A nanobody against an actinomycete PAS domain-containing protein

The starting design was a nanobody (VHH) that lay across a helical face of its target, a PAS domain-containing protein from Actinomycetes. All structures and outcomes here were predicted by computer, and none came from an assay.

Target sequence: MGVKDSYAVVVADTDGLIRSWDSGAERLLGHQAGAVVGQRLDVIVPDEYKEAHWTAFHALMATPATSTDTALDRGAVRLPVHCQDGSVRPLAVRLILLRDPWGSPAGAVALFSAAEAPAGADALPEL

Starting design: QVQLVESGGGLVQAGGSLRLSCAASGSLSSFFVMGWYRQAPGKERELVAAIVVSGGGAYYADSVKGRFTISRDNAKNTVYLQMNSLKPEDTAVYYCAAMGRGPYYLYWGQGTQVTVSS

Here is the predicted structure of the unmutated complex.
């Protein structure tokens, strides 16, 4: 089982509601899909960071359909993640803005990994 | 260290306009998101408007959409909030906020009071 086979994948819509929560997310984050699909994405955000999280999310969902700015893909960062068991774990997270066929925001995908960086890769920025 | 200094608040009659400014001590390009919050007495702080600095669009809270406009001037390292058609319900302390490249941390200004009289 390689690093790429162990990813957790979470999909949120433009309102920040969880629409997809895969088996990797169940293993890594602890919540079962049936318990969190339809809930706000911030169930995995530690309380002190929720305000900043929603500020960034709302700003990203305001991206124009015509934008070609690649800086909207912020790359990966190591973030504290609030897991079902109550623990807060630093996980590697990559966020991708989803666009509909016309380019308008349709939500976001978050990919999570607990793996260390591959050999030769730069360390991820941390909070 | 990041410093954000708001100005432009004051007393204005309902229907009037104000423009708030937020001067940053460094380049705006070092931030991912900048925005404006407000806090009325006895209420929780709420997001009013935000932009992705690199060129995204602007988010507005429903209560201010169509009346407020967020903008920036990179040469002056300044973010603005143009507030038109002001209502007494807009009375609050307005705070500038900025997010660096680490996404869970906001830098805050000291706040500027806006008072809208009926």
């Amino acid at each position: 089982m390689g690093v790429k086979d162990s990813y957790a994948v979470v999909v949120a819509d433009t309102d920040g509601l969880i629409r997809s929560w895969d088996s990797g997310a169940e293993r890594l984050l602890g919540h079962q899909a049936g318990a969190v699909v339809g809930q706000r994405l911030d169930v995995i955000v530690p309380d002190e960071y929720k305000e900043a999280h929603w500020t960034a999310f709302h700003a990203l969902m305001a991206t124009p359909a015509t934008s070609t700015d690649t800086a909207l893909d912020r790359g990966a960062v190591r973030l504290p993640v609030h897991c079902q068991d109550g623990s807060v774990r630093p996980l590697a997270v990559r966020l991708i803005l989803l666009r509909d066929p016309w380019g308008s925001p349709a939500g976001a995908v978050a990919l999570f990994s607990a793996a260390e960086a591959p050999a030769g890769a730069d360390a991820l920025p941390e909070l | 260290q990041v410093q954000l200094v708001e100005s432009g608040g004051g007393l204005v009659q309902a229907g009037g306009s104000l423009r708030l400014s937020c001067a940053a001590s460094g380049s705006l390009s070092s931030f991912f998101v900048m925005g404006w919050y407000r806090q009325a007495p006895g209420k929780e702080r709420e997001l009013v408007a935000a932009i992705v600095v690199s060129g995204g669009g602007a988010y507005y809270a429903d209560s201010v959409k169509g009346r407020f406009t967020i903008s920036r001037d990179n040469a002056k390292n300044t973010v603005y909030l143009q507030m038109n058609s002001l209502k007494p319900e807009d009375t609050a302390v307005y705070y500038c906020a900025a997010m660096g490249r680490g996404p869970y941390y906001l830098y805050w200004g000291q706040g500027t009071q806006v008072t809208v009289s009926s």

Numbering runs sequentially along each chain, without an antibody scheme. The binder's framework residues Y37, R45, L47 and W108 met target E51, T55 and H58, with R45 forming a salt bridge to E51. CDR1 and CDR2 covered target A56, H58, A59, L60 and L72, while CDR3 reached target Y49, R74, L79 and P80.

The first round made G56→S in CDR2, which performed on a par with the starting design in silico. Serine rested against target P64, which glycine had only grazed, but the closer fit brought no evident benefit and glycine stayed.

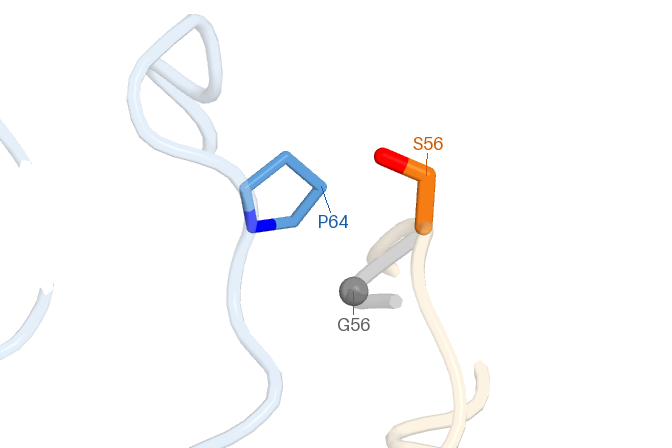
Binder G56→S beside target P64, with the old side chain gray, the new one orange and target residues blue. Each close-up shows one of several predicted models, with close polar atoms joined by dashes; the text goes by what most predictions agree on, which may be fewer bonds.

Round two tried Y104→R in CDR3, and it underperformed by a wide margin in silico. Tyrosine had nestled among target V45, Y49, H53, L79 and P80, whereas arginine only brushed L127, and the binder's pose shifted. This largely hydrophobic patch probably accommodates a charge poorly. Tyrosine was retained.

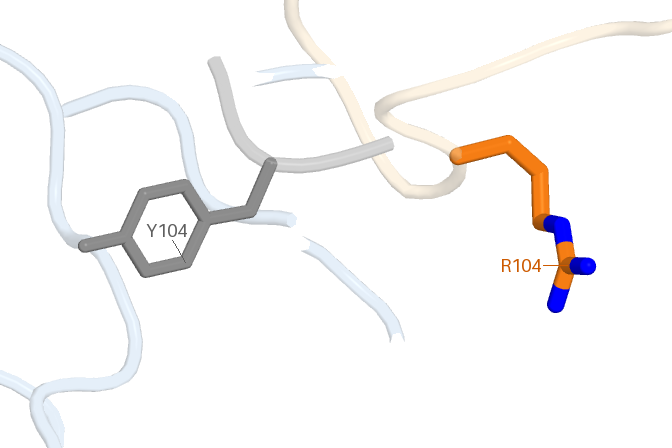
Binder Y104→R, with the old binder laid onto the new pose and no target residue near enough to draw.

P103→E, next door in CDR3, outperformed the starting design in silico in round three and became the best design so far. Proline's contact with target L79 gave way to a backbone hydrogen bond with target R74. Since the bond used the main chain, the gain may reflect a freer backbone more than the added charge.

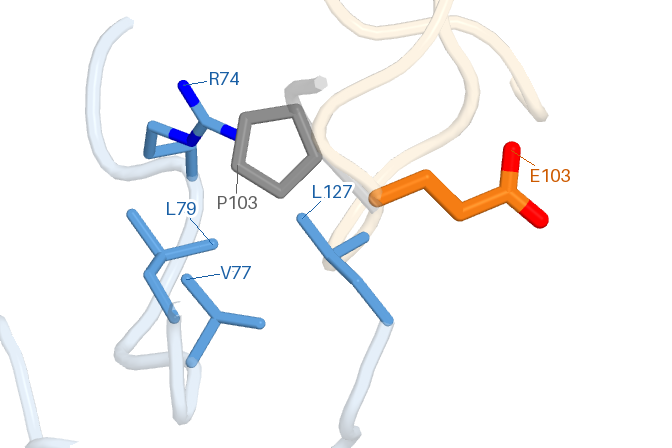
Binder P103→E with target R74, V77, L79 and L127.

Round four combined Y59→K in CDR2 with G102→M and Y104→V in CDR3. The set underperformed the best design so far in silico and was dropped. K59 still lay against target H58, M102 made only glancing contacts, and V104 lacked tyrosine's hydrogen bond to target H53. Binder L47 also lost target T55 and H58. This round alone could not apportion the blame.

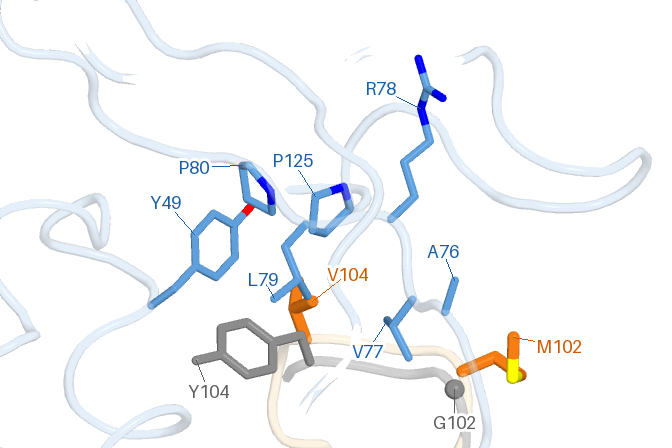
Binder Y104→V and G102→M near target Y49, V77, L79 and P80.

In round five, F32→Y in CDR1 made no appreciable difference in silico. Tyrosine hydrogen-bonded to the backbone of target L72 and stayed against R74, but both it and binder V52 lost touch with target L60. The polar gain may have offset the hydrophobic loss, and phenylalanine remained.

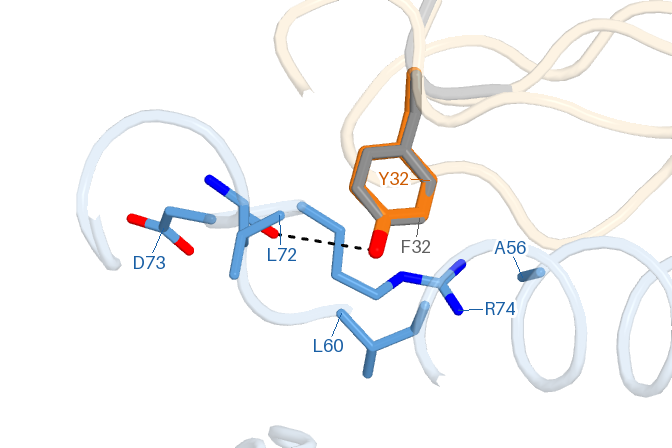
Binder F32→Y among target L60, L72, D73 and R74.

S54→A in CDR2, the sixth round, ran level with the best design so far in silico and was not adopted. Alanine kept the contact with target A71 but gave up the hydrogen bond to its backbone, suggesting that this bond contributed little.

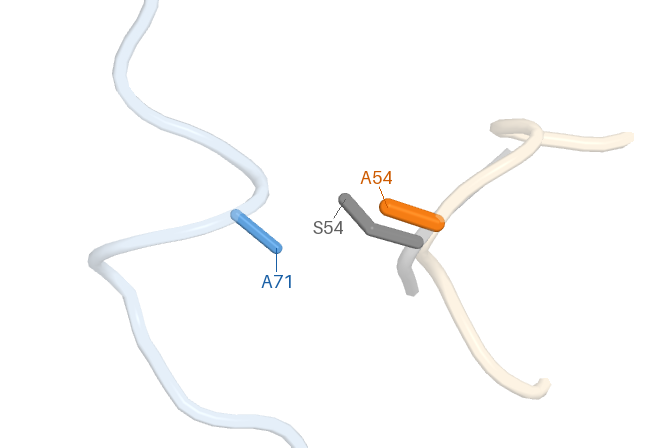
Binder S54→A beside target A71.

Round seven made Y104→V alone, and performance in silico was essentially unchanged, so tyrosine stayed. Valine touched target Y49, L79 and L127 without bonding to H53. A smaller nonpolar side chain apparently sufficed, which points to Y59→K, G102→M or the combination as the trouble in round four.

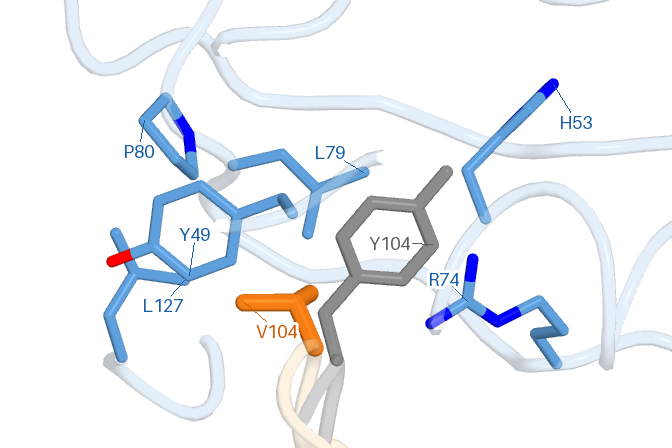
Binder Y104→V with target Y49, H53, L79 and L127.

With Y59→G in CDR2, round eight underperformed heavily in silico and was discarded. The tyrosine had leaned on target H58, while glycine merely skimmed A62. Binder V52 and S54 also lost a contact and a hydrogen bond, respectively, with the target's A71–L72 stretch. The ring probably both covered H58 and steadied CDR2.

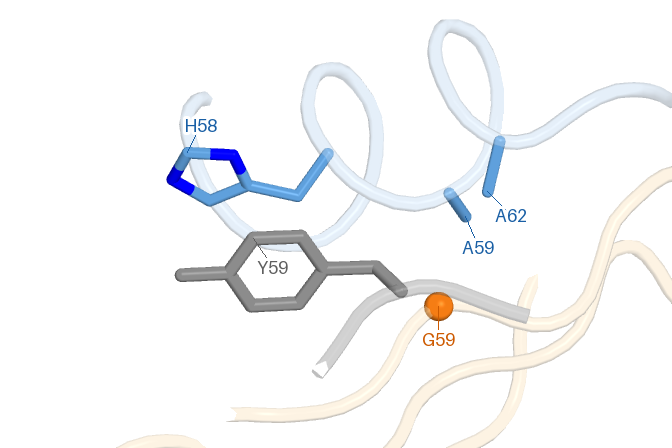
Binder Y59→G near target H58, A59 and A62.

The ninth round joined F32→Y in CDR1, G55→N in CDR2 and R101→K in CDR3, and together they matched the best design so far in silico. N55 reached target P64 and Y32 settled against target A56, A59 and R74, but K101 lost arginine's hydrogen bond to the target's D73 backbone and found no stable partner. Gains and losses may have cancelled, and none of the three was kept.

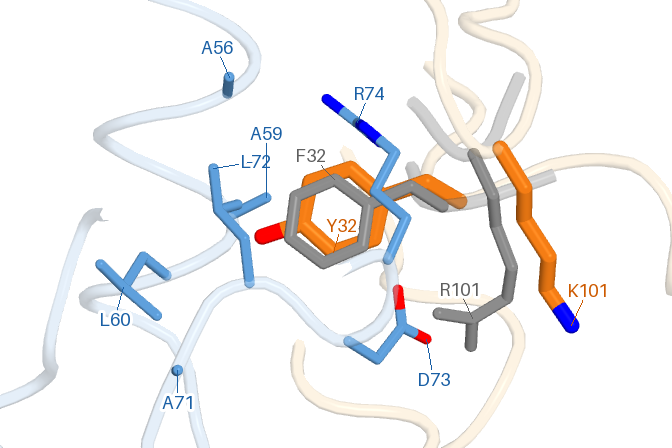
Binder F32→Y and R101→K with target A56, A59, D73 and R74.

Y104→L came in round ten and neither outperformed nor underperformed in silico. Leucine held target L79 and L127 while releasing Y49, H53 and R74. Like valine, it suggested that the aromatic ring was dispensable, but gave no reason to replace it.

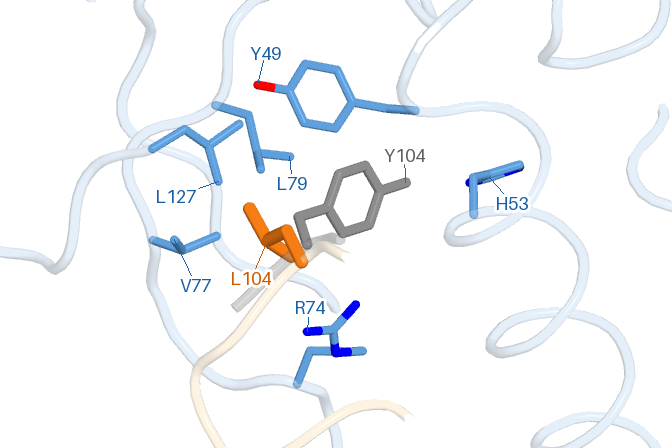
Binder Y104→L with target Y49, H53, L79 and L127.

Round eleven put in Y104→P, which outperformed the best design so far in silico and took its place. Proline sat against target Y49, P80 and L127, and binder G100 and R101 gained backbone hydrogen bonds to target R74, although binder F32 lost target L60. Because valine and leucine had only equalled tyrosine, proline's advantage plausibly came from holding CDR3 in a shape suited to R74.

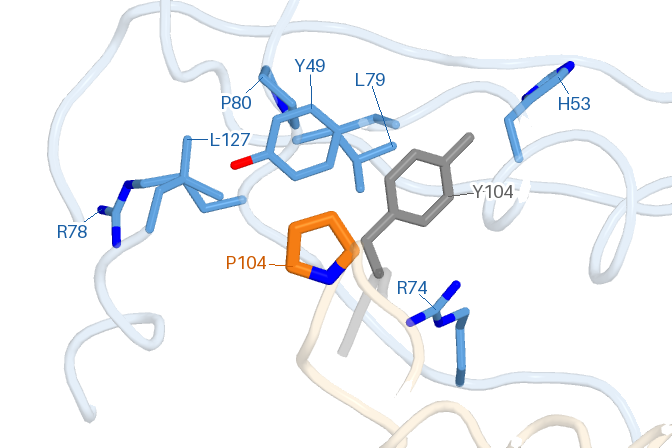
Binder Y104→P among target Y49, R74, P80 and L127.

In round twelve, I51→L in CDR2 accompanied M99→L and G102→A in CDR3. The trio outperformed the best design so far in silico and was carried forward. L99 met target R74, where methionine had touched target A52 and A56, while L51 and A102 remained on the fringe of the interface. Binder F32 regained target L60, and binder G56 formed a backbone hydrogen bond with target S67. No single substitution could be credited.

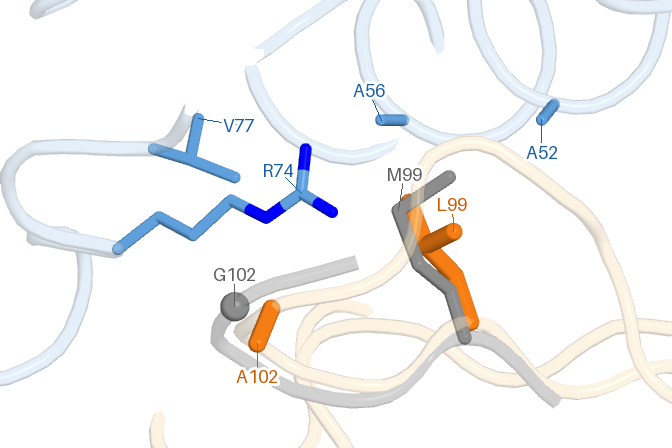
Binder M99→L and G102→A with target A52, A56, R74 and V77.

P104→L, in round thirteen, underperformed in silico, so proline stayed. Leucine preserved proline's contacts and added target L79, yet binder L99 came away from target R74. This fitted the idea that loop shape mattered more here than additional hydrophobic contact.

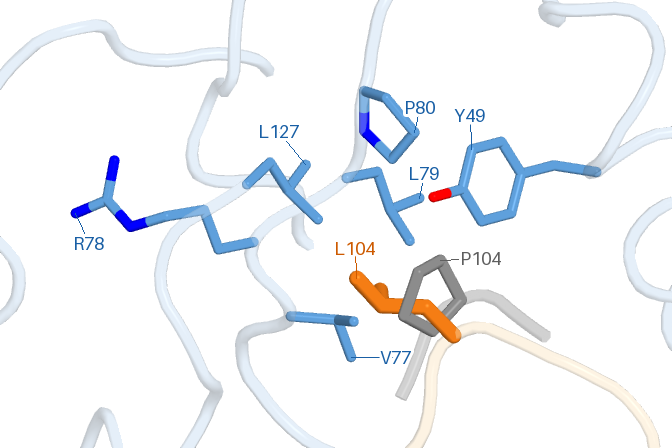
Binder P104→L with target Y49, L79, P80 and L127.

Round fourteen made G100→A, R101→E and L106→F, all in CDR3. In silico, the variant underperformed severely and was set aside. The backbone bonds to target R74 survived and F106 added target T55, but E101 lost the bond to target D73, and binder F32, L47 and V52 each shed a contact. Repulsion between E101 and D73, or crowding by the larger side chains, could have contributed, but these effects were not separated.

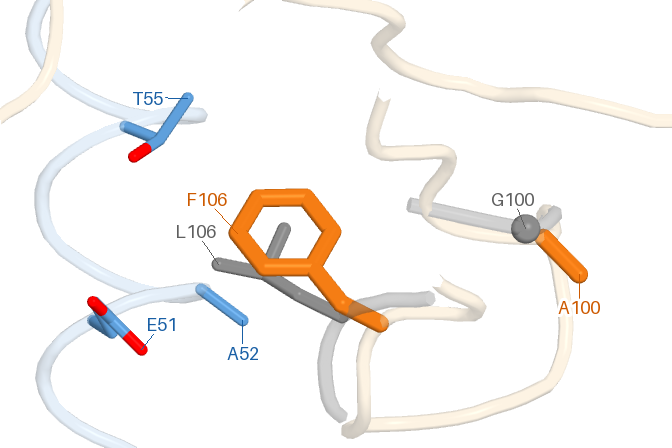
Binder L106→F and G100→A with target E51, A52 and T55.

Round fifteen brought together A58→L in CDR2 with L99→M and L106→I in CDR3, and greatly underperformed the best design so far in silico. None was kept. Local contacts explained little: L58 hardly reached target A62, M99 added target A52 and A56, and I106 kept target E51 and A52. Elsewhere, binder F32 and V52 both lost target L60, hinting at a less favorable seating.

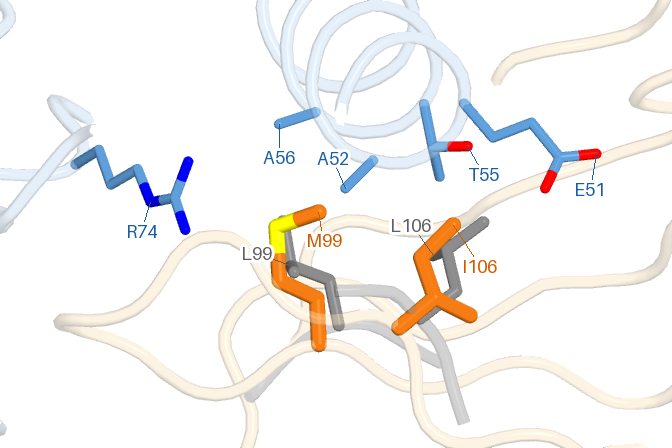
Binder L106→I and L99→M with target E51, A52, T55, A56 and R74.

The best design overall was the one from round twelve, carrying I51→L, M99→L, G102→A, P103→E and Y104→P. It far outperformed the starting design in silico, and its interface was predicted with confidence.

Final design: QVQLVESGGGLVQAGGSLRLSCAASGSLSSFFVMGWYRQAPGKERELVAALVVSGGGAYYADSVKGRFTISRDNAKNTVYLQMNSLKPEDTAVYYCAALGRAEPYLYWGQGTQVTVSS

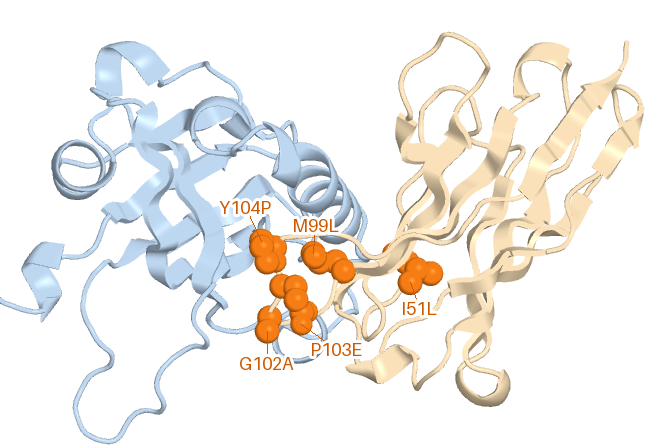
The final complex, with the target pale blue, the binder pale orange and side chains that differ from the start as orange spheres.

For this target, the predictions favored a CDR3 whose backbone hydrogen-bonds to target R74 through binder G100, R101 and E103, with L99 alongside. At binder position 104, facing target Y49, P80 and L127, proline did best, while tyrosine, valine and leucine were comparable to one another. Tyrosine at binder position 59 was the preferred partner for target H58. Hydrophobic F32 and V52 covered target L60, and framework Y37, R45, L47 and W108 held target E51, T55 and H58, although the framework positions were never varied. The substitutions tried at binder positions 32, 54, 55 and 56 left predicted binding about the same.

The predictions argued most clearly against arginine at binder position 104 and glycine at 59. Glutamate at 101, alanine at 100, leucine at 58 and either replacement of L106 deserve caution, though each was seen only in combination. Extra contacts alone did not reliably improve predicted binding, whereas an arrangement of CDR3 around target R74 accompanied every gain.